A minibinder at the surface of a Stackebrandtia type 12 methyltransferase

The binder covered a patch of helices and loops near the C-terminus of a type 12 methyltransferase from Stackebrandtia, where leucines, a proline and a tryptophan lay among charged, mostly acidic side chains. All structures and binding outcomes described here were computed, and none was measured.

The target sequence was: MSNDGFVWSAEASDLAKAAQSDGEFYRLMAAELLRPDDRLAVDFGCGGGGMALALRDRAAETGQATRVVGLDAHEEVFTTVAADNPDLGFAVASFEDSPEQLRAAAGGAPDLVWARGALHHADDEQVALRTLAEVLADGGVIALAEGGTTAACLPNYLGIGKPGLDKRLNAAADEAARRRMADLKPMPYGWLTGLRNAGFIDVTTRNILFDKPAPLEGADLDHVLRKFAKQIEWSEDLLSPEDLECWRRLLDPDDPVWLGLRDDLFYLAAQSVHIGRKP

The 90-residue starting binder was: MKKLEDMTEEDFEDSLFMVKQLVRAAEHGLKMIESGDKGAKEFVSGVLKKMKEQREESPVFLELGNEEFIENYKKMLEAIEIFEEYLKKQ

The binder's first helix lay across target Leu225, Arg226, Pro253 and Trp258, while its second reached Gly218, Leu221 and Leu261. Throughout, residues numbered above 200 belong to the target and the rest to the binder. Each variant was made from, and compared with, the best design so far, termed the working design.

The first variant carried asparagine in place of Glu57, which rested against target Gly218 from the second helix. The swap brought a large improvement in predicted binding and was kept. Asn57 only grazed Gly218 and Ala219, while binder Ala25 gained contact with Trp258. Removing a negative charge near an acidic surface may have mattered more than packing.

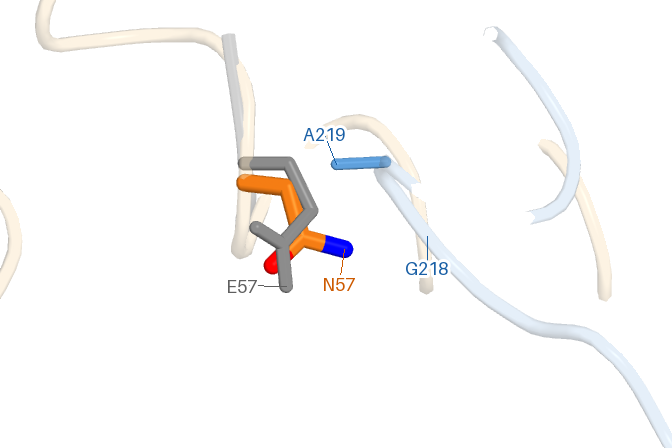
Asparagine (orange) in place of Glu57 (gray), with target Gly218 and Ala219 (blue). Dashes in these pictures mark polar contacts in a single prediction; the text counts only contacts that most of the models share.

Lysine was then put in place of Gln21, a first-helix residue that hydrogen-bonded to the backbone of Leu251 and touched Pro253 and Trp258. Predicted binding trailed far behind that of the working design. Lys21 kept the packing but lost the hydrogen bond, and its charge was probably ill suited to these nonpolar neighbors.

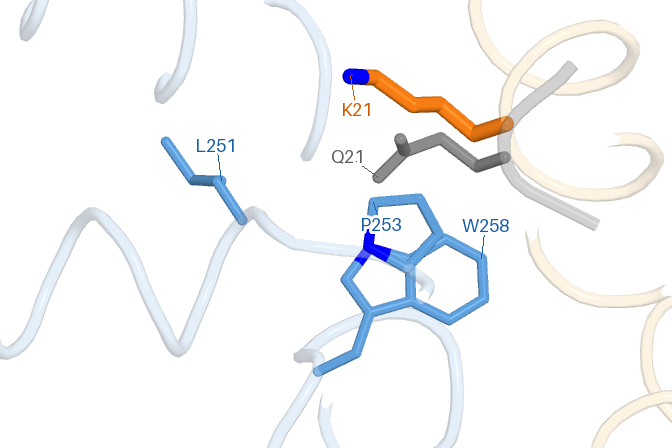
Lysine in place of Gln21, with target Leu251, Pro253 and Trp258.

Arginine in place of Phe17 replaced a first-helix ring that lay against Leu225, Arg226 and Ala229. Modelled recognition of the target was much poorer, and no reliable bound arrangement emerged. The swap plausibly sacrificed hydrophobic packing while bringing a positive charge up to Arg226.

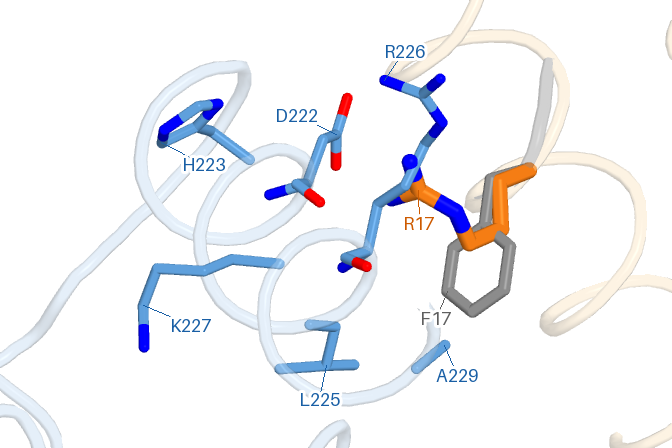
Arginine in place of Phe17, overlaid on the earlier design's pose, with target Leu225, Arg226 and Ala229.

The next variant combined lysine in place of Gly46, which brushed Leu261 from the second helix, with aspartate in place of Asn66, a loop residue without persistent target contact. Predicted binding improved, and both swaps were retained. Their contacts were essentially unchanged, leaving the gain unexplained and attributable to neither alone.

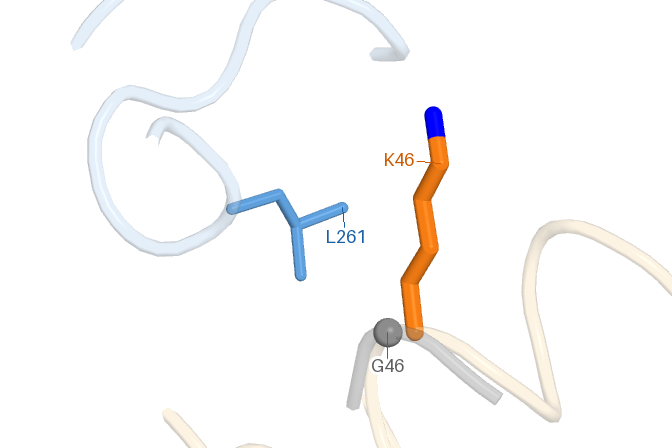
Lysine in place of Gly46, with target Leu261.

Isoleucine was tried in place of Met18, which sat against Asp222, Leu225 and Trp258 from the first helix. Computed binding fell far short of the working design's. Ile18 no longer reached Trp258, and binder Ala25 also lost that contact, although Lys50 and Asn57 made new ones elsewhere. The shorter, branched side chain probably fitted less well than flexible methionine.

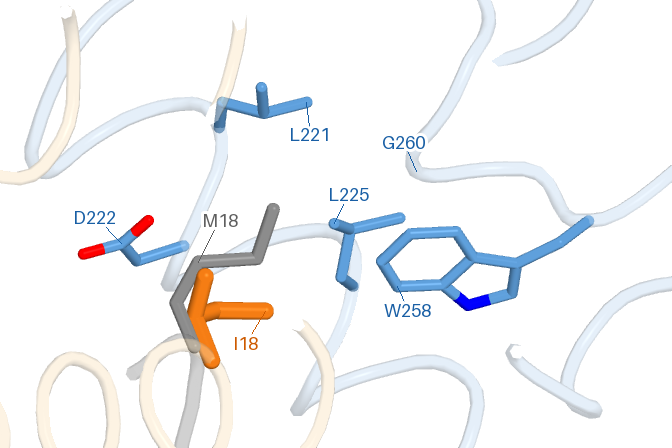
Isoleucine in place of Met18, with target Asp222, Leu225 and Trp258.

Glutamate in place of Arg24 reversed the charge of a first-helix residue that touched Pro253 and formed salt bridges with Asp252 and Asp254. Predicted recognition was poorer than in the working design. Glu24 still met Pro253, but now presented a negative charge to both aspartates, presumably turning attraction into repulsion.

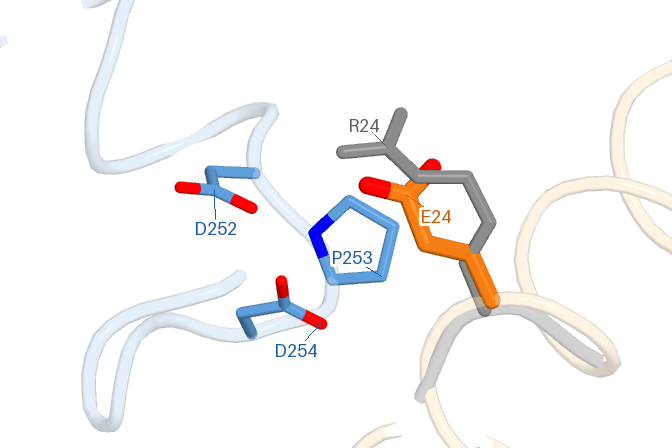
Glutamate in place of Arg24, with target Asp252, Pro253 and Asp254.

Tyrosine in place of Phe43 added a hydroxyl to a second-helix ring resting on Leu261. This produced no appreciable shift in predicted binding, and phenylalanine stayed. Tyr43 kept the contact and hydrogen-bonded to the backbone of Pro253, a bond that perhaps only repaid the cost of taking the hydroxyl out of water.

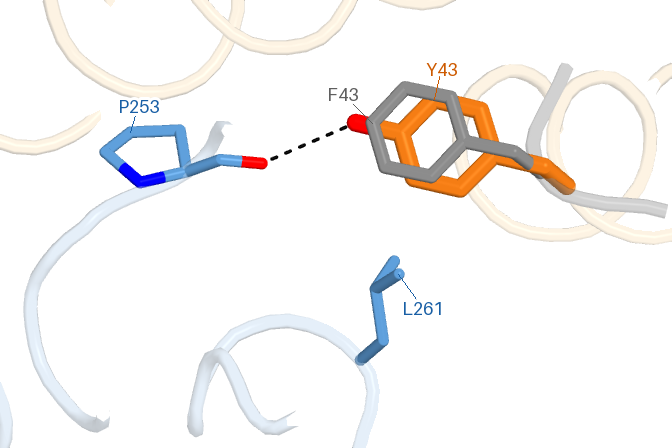
Tyrosine in place of Phe43, with target Pro253 and Leu261.

Further along that helix, arginine was put in place of Lys50, which then also touched Leu261. Predicted binding surpassed that of the working design, and the swap was adopted. Arg50 lay against Leu221 and hydrogen-bonded to the backbone at Gly260 and Arg262. Its broad guanidinium group seemed better able than lysine's amine to engage this stretch of backbone.

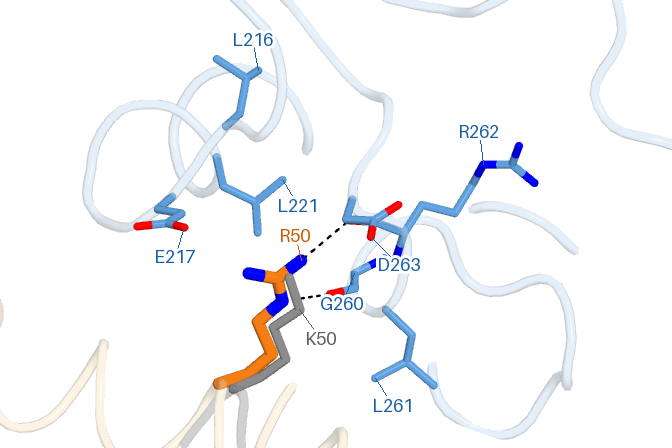
Arginine in place of Lys50, with target Leu221, Gly260, Leu261 and Arg262.

Another variant had lysine in place of His28, a first-helix neighbor of Asp254. Modelled recognition was about equal to that of the working design, which kept histidine. Lys28 preserved the contact and bonded to the backbone of Asp254, but binder Arg50 lost its bond to Arg262, so the changes may have cancelled.

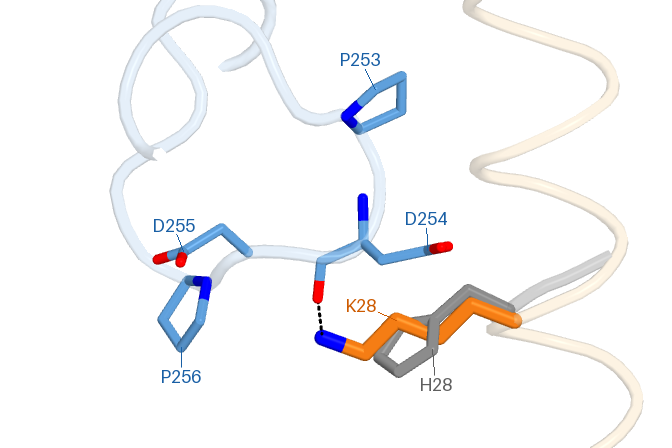
Lysine in place of His28, with target Pro253, Asp254 and Asp255.

Tyrosine was introduced in place of Gln21, which by now hydrogen-bonded to Trp258 as well as the Leu251 backbone. The result was a steep decline in predicted binding. The variant could not be placed on the target with confidence, possibly because the ring was too large for the space beside Pro253 and Trp258.

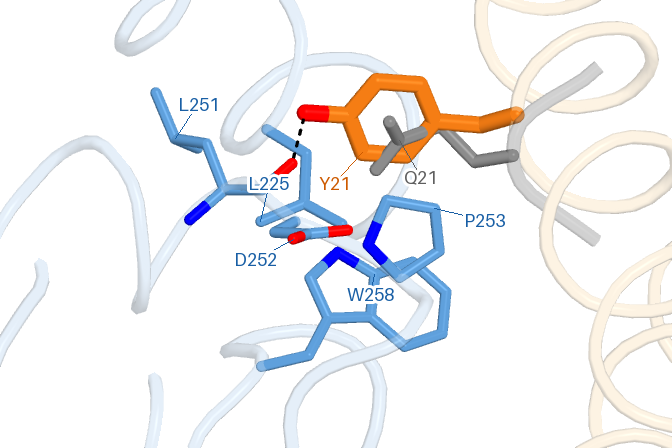
Tyrosine in place of Gln21, with target Leu251, Pro253 and Trp258.

Two first-helix swaps came together: glutamine in place of Glu13, which touched Arg226, and leucine in place of Met18, which touched Asp222, Leu225 and Trp258. Computed binding lagged far behind the working design's. Both residues kept those contacts and Leu18 added Leu221, although binder Gln21 lost its hydrogen bond to Trp258. A preference for methionine would agree with the isoleucine result, but these two swaps were not tested separately.

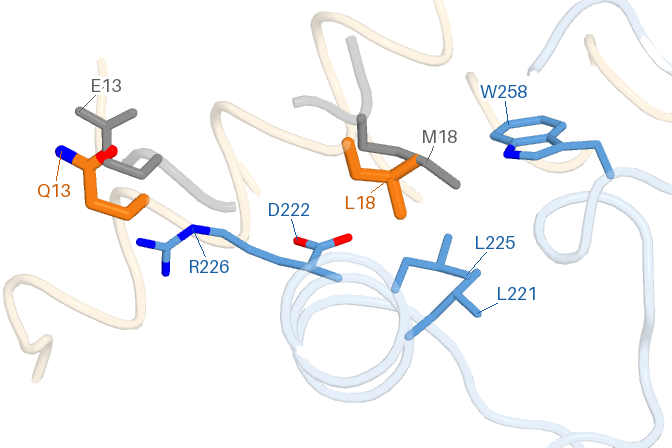
Leucine in place of Met18 and glutamine in place of Glu13, with target Leu221, Leu225, Arg226 and Trp258.

Leucine in place of Glu53 removed a second-helix negative charge close to target Glu217. Predicted recognition was poorer than in the working design. Leu53 found no lasting partner, and the bond from Gln21 to Trp258 was again absent. Relieving repulsion might have been expected to help, so the local contacts did not explain the result.

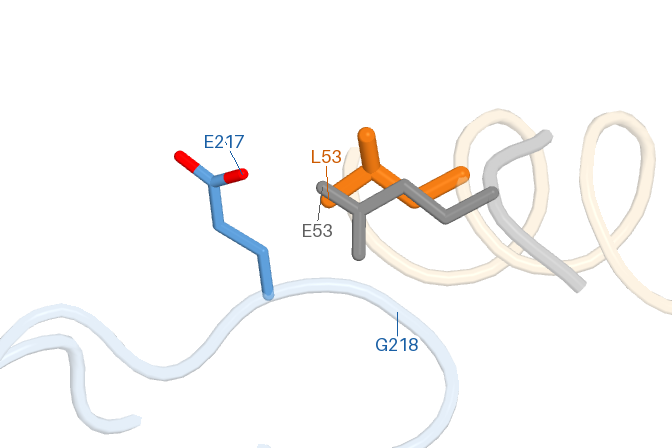
Leucine in place of Glu53, with target Glu217 and Gly218.

Lysine in place of Glu13, beside Arg226, was paired with histidine in place of Asn57, which skimmed Gly218 and Ala219. The pair yielded an improvement in predicted binding and was carried forward. His57 settled against both residues and hydrogen-bonded to Asp222 and the Ala219 backbone. Lys13 stayed against Arg226 despite their like charges, while binder Glu10 gained a salt bridge to that arginine. These added bonds offered a plausible reason, though neither swap could be credited alone.

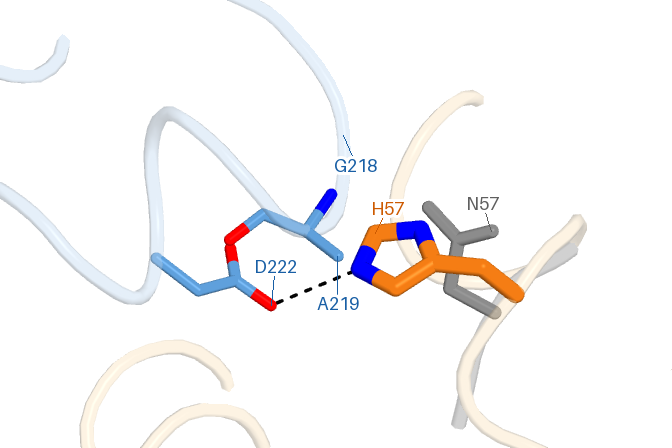
Histidine in place of Asn57, with target Gly218, Ala219 and Asp222.

On the first helix, histidine in place of Asp14 accompanied glutamate in place of Ala25. Asp14 had touched Asp222, hydrogen-bonded to His223 and formed a salt bridge with Arg226, while Ala25 had rested on Trp258. Modelled recognition was far poorer, with no dependable pose. The loss of the aspartate's polar bonds, a larger charged group beside the tryptophan, or both could have been responsible.

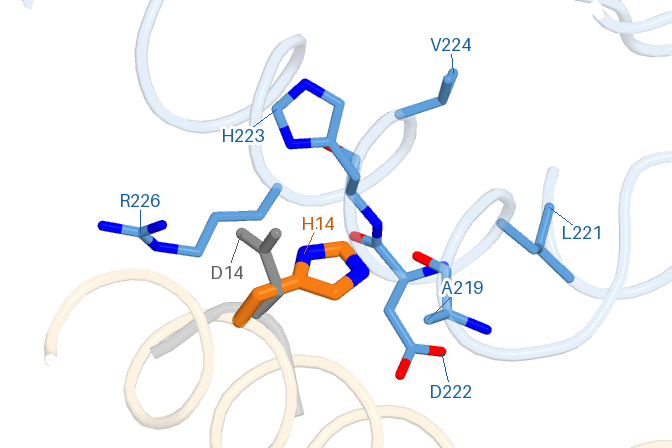
Histidine in place of Asp14, overlaid on the earlier design's pose, with target Asp222, His223 and Arg226.

Histidine was also put in place of Gln21, still bonded to Leu251 and Trp258. Predicted binding hardly shifted, and glutamine was retained. His21 touched Pro253 and Trp258 without either hydrogen bond. This suggested that the bonds were dispensable, and that lysine and tyrosine had suffered from charge and size instead.

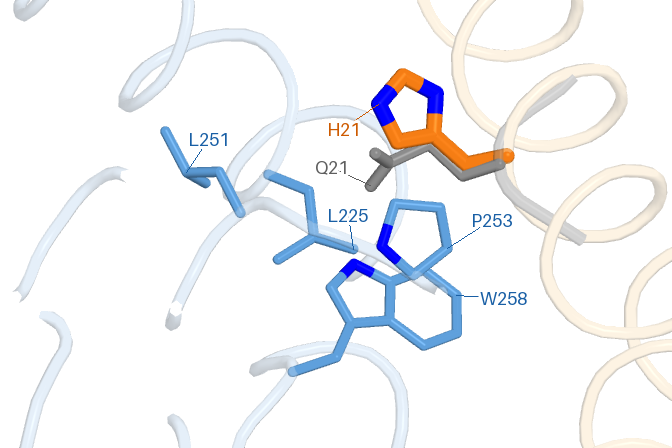
Histidine in place of Gln21, with target Leu251, Pro253 and Trp258.

Aspartate in place of Phe17 put a short acid where the ring had met Leu225, Arg226 and Ala229. Predicted binding trailed that of the working design by a wide margin. Asp17 touched only Arg226, and binder Gln21 lost its bond to Leu251. Since either charge fared badly here, the site probably favored a large nonpolar side chain.

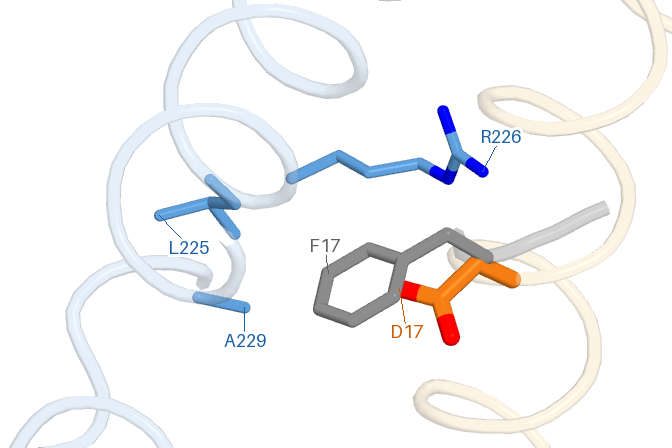
Aspartate in place of Phe17, with target Leu225, Arg226 and Ala229.

The best design overall carried Lys13, Lys46, Arg50, His57 and Asp66. Its interface was modelled with confidence, and its predicted binding was far better than that of the starting binder.

Its sequence was: MKKLEDMTEEDFKDSLFMVKQLVRAAEHGLKMIESGDKGAKEFVSKVLKRMKEQREHSPVFLELGDEEFIENYKKMLEAIEIFEEYLKKQ

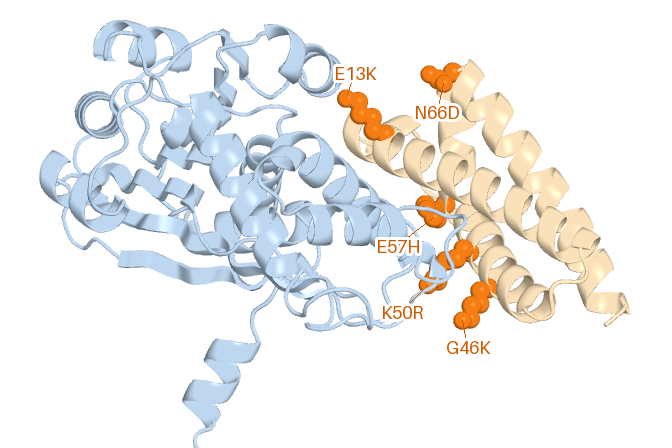
The final complex, with the target pale blue, the binder pale orange and side chains that differ from the start as orange spheres.

Taken together, the predictions favored a nonpolar center on the binder's first helix, with phenylalanine at position 17 against Leu225 and Ala229, and flexible methionine at 18 reaching Trp258. Position 21 suited a medium-sized, neutral polar residue, either glutamine or histidine. Around this center they favored arginine at 24 facing the acidic loop and arginine at 50 bonding to the target backbone. Aspartate at 14, a small residue at 25 and histidine at 57 were supported only by paired swaps, while positions 28 and 43 tolerated the alternatives tried. The predictions argued against charge at 17, branched replacements at 18, lysine or tyrosine at 21, glutamate at 24 or 57, and leucine at 53.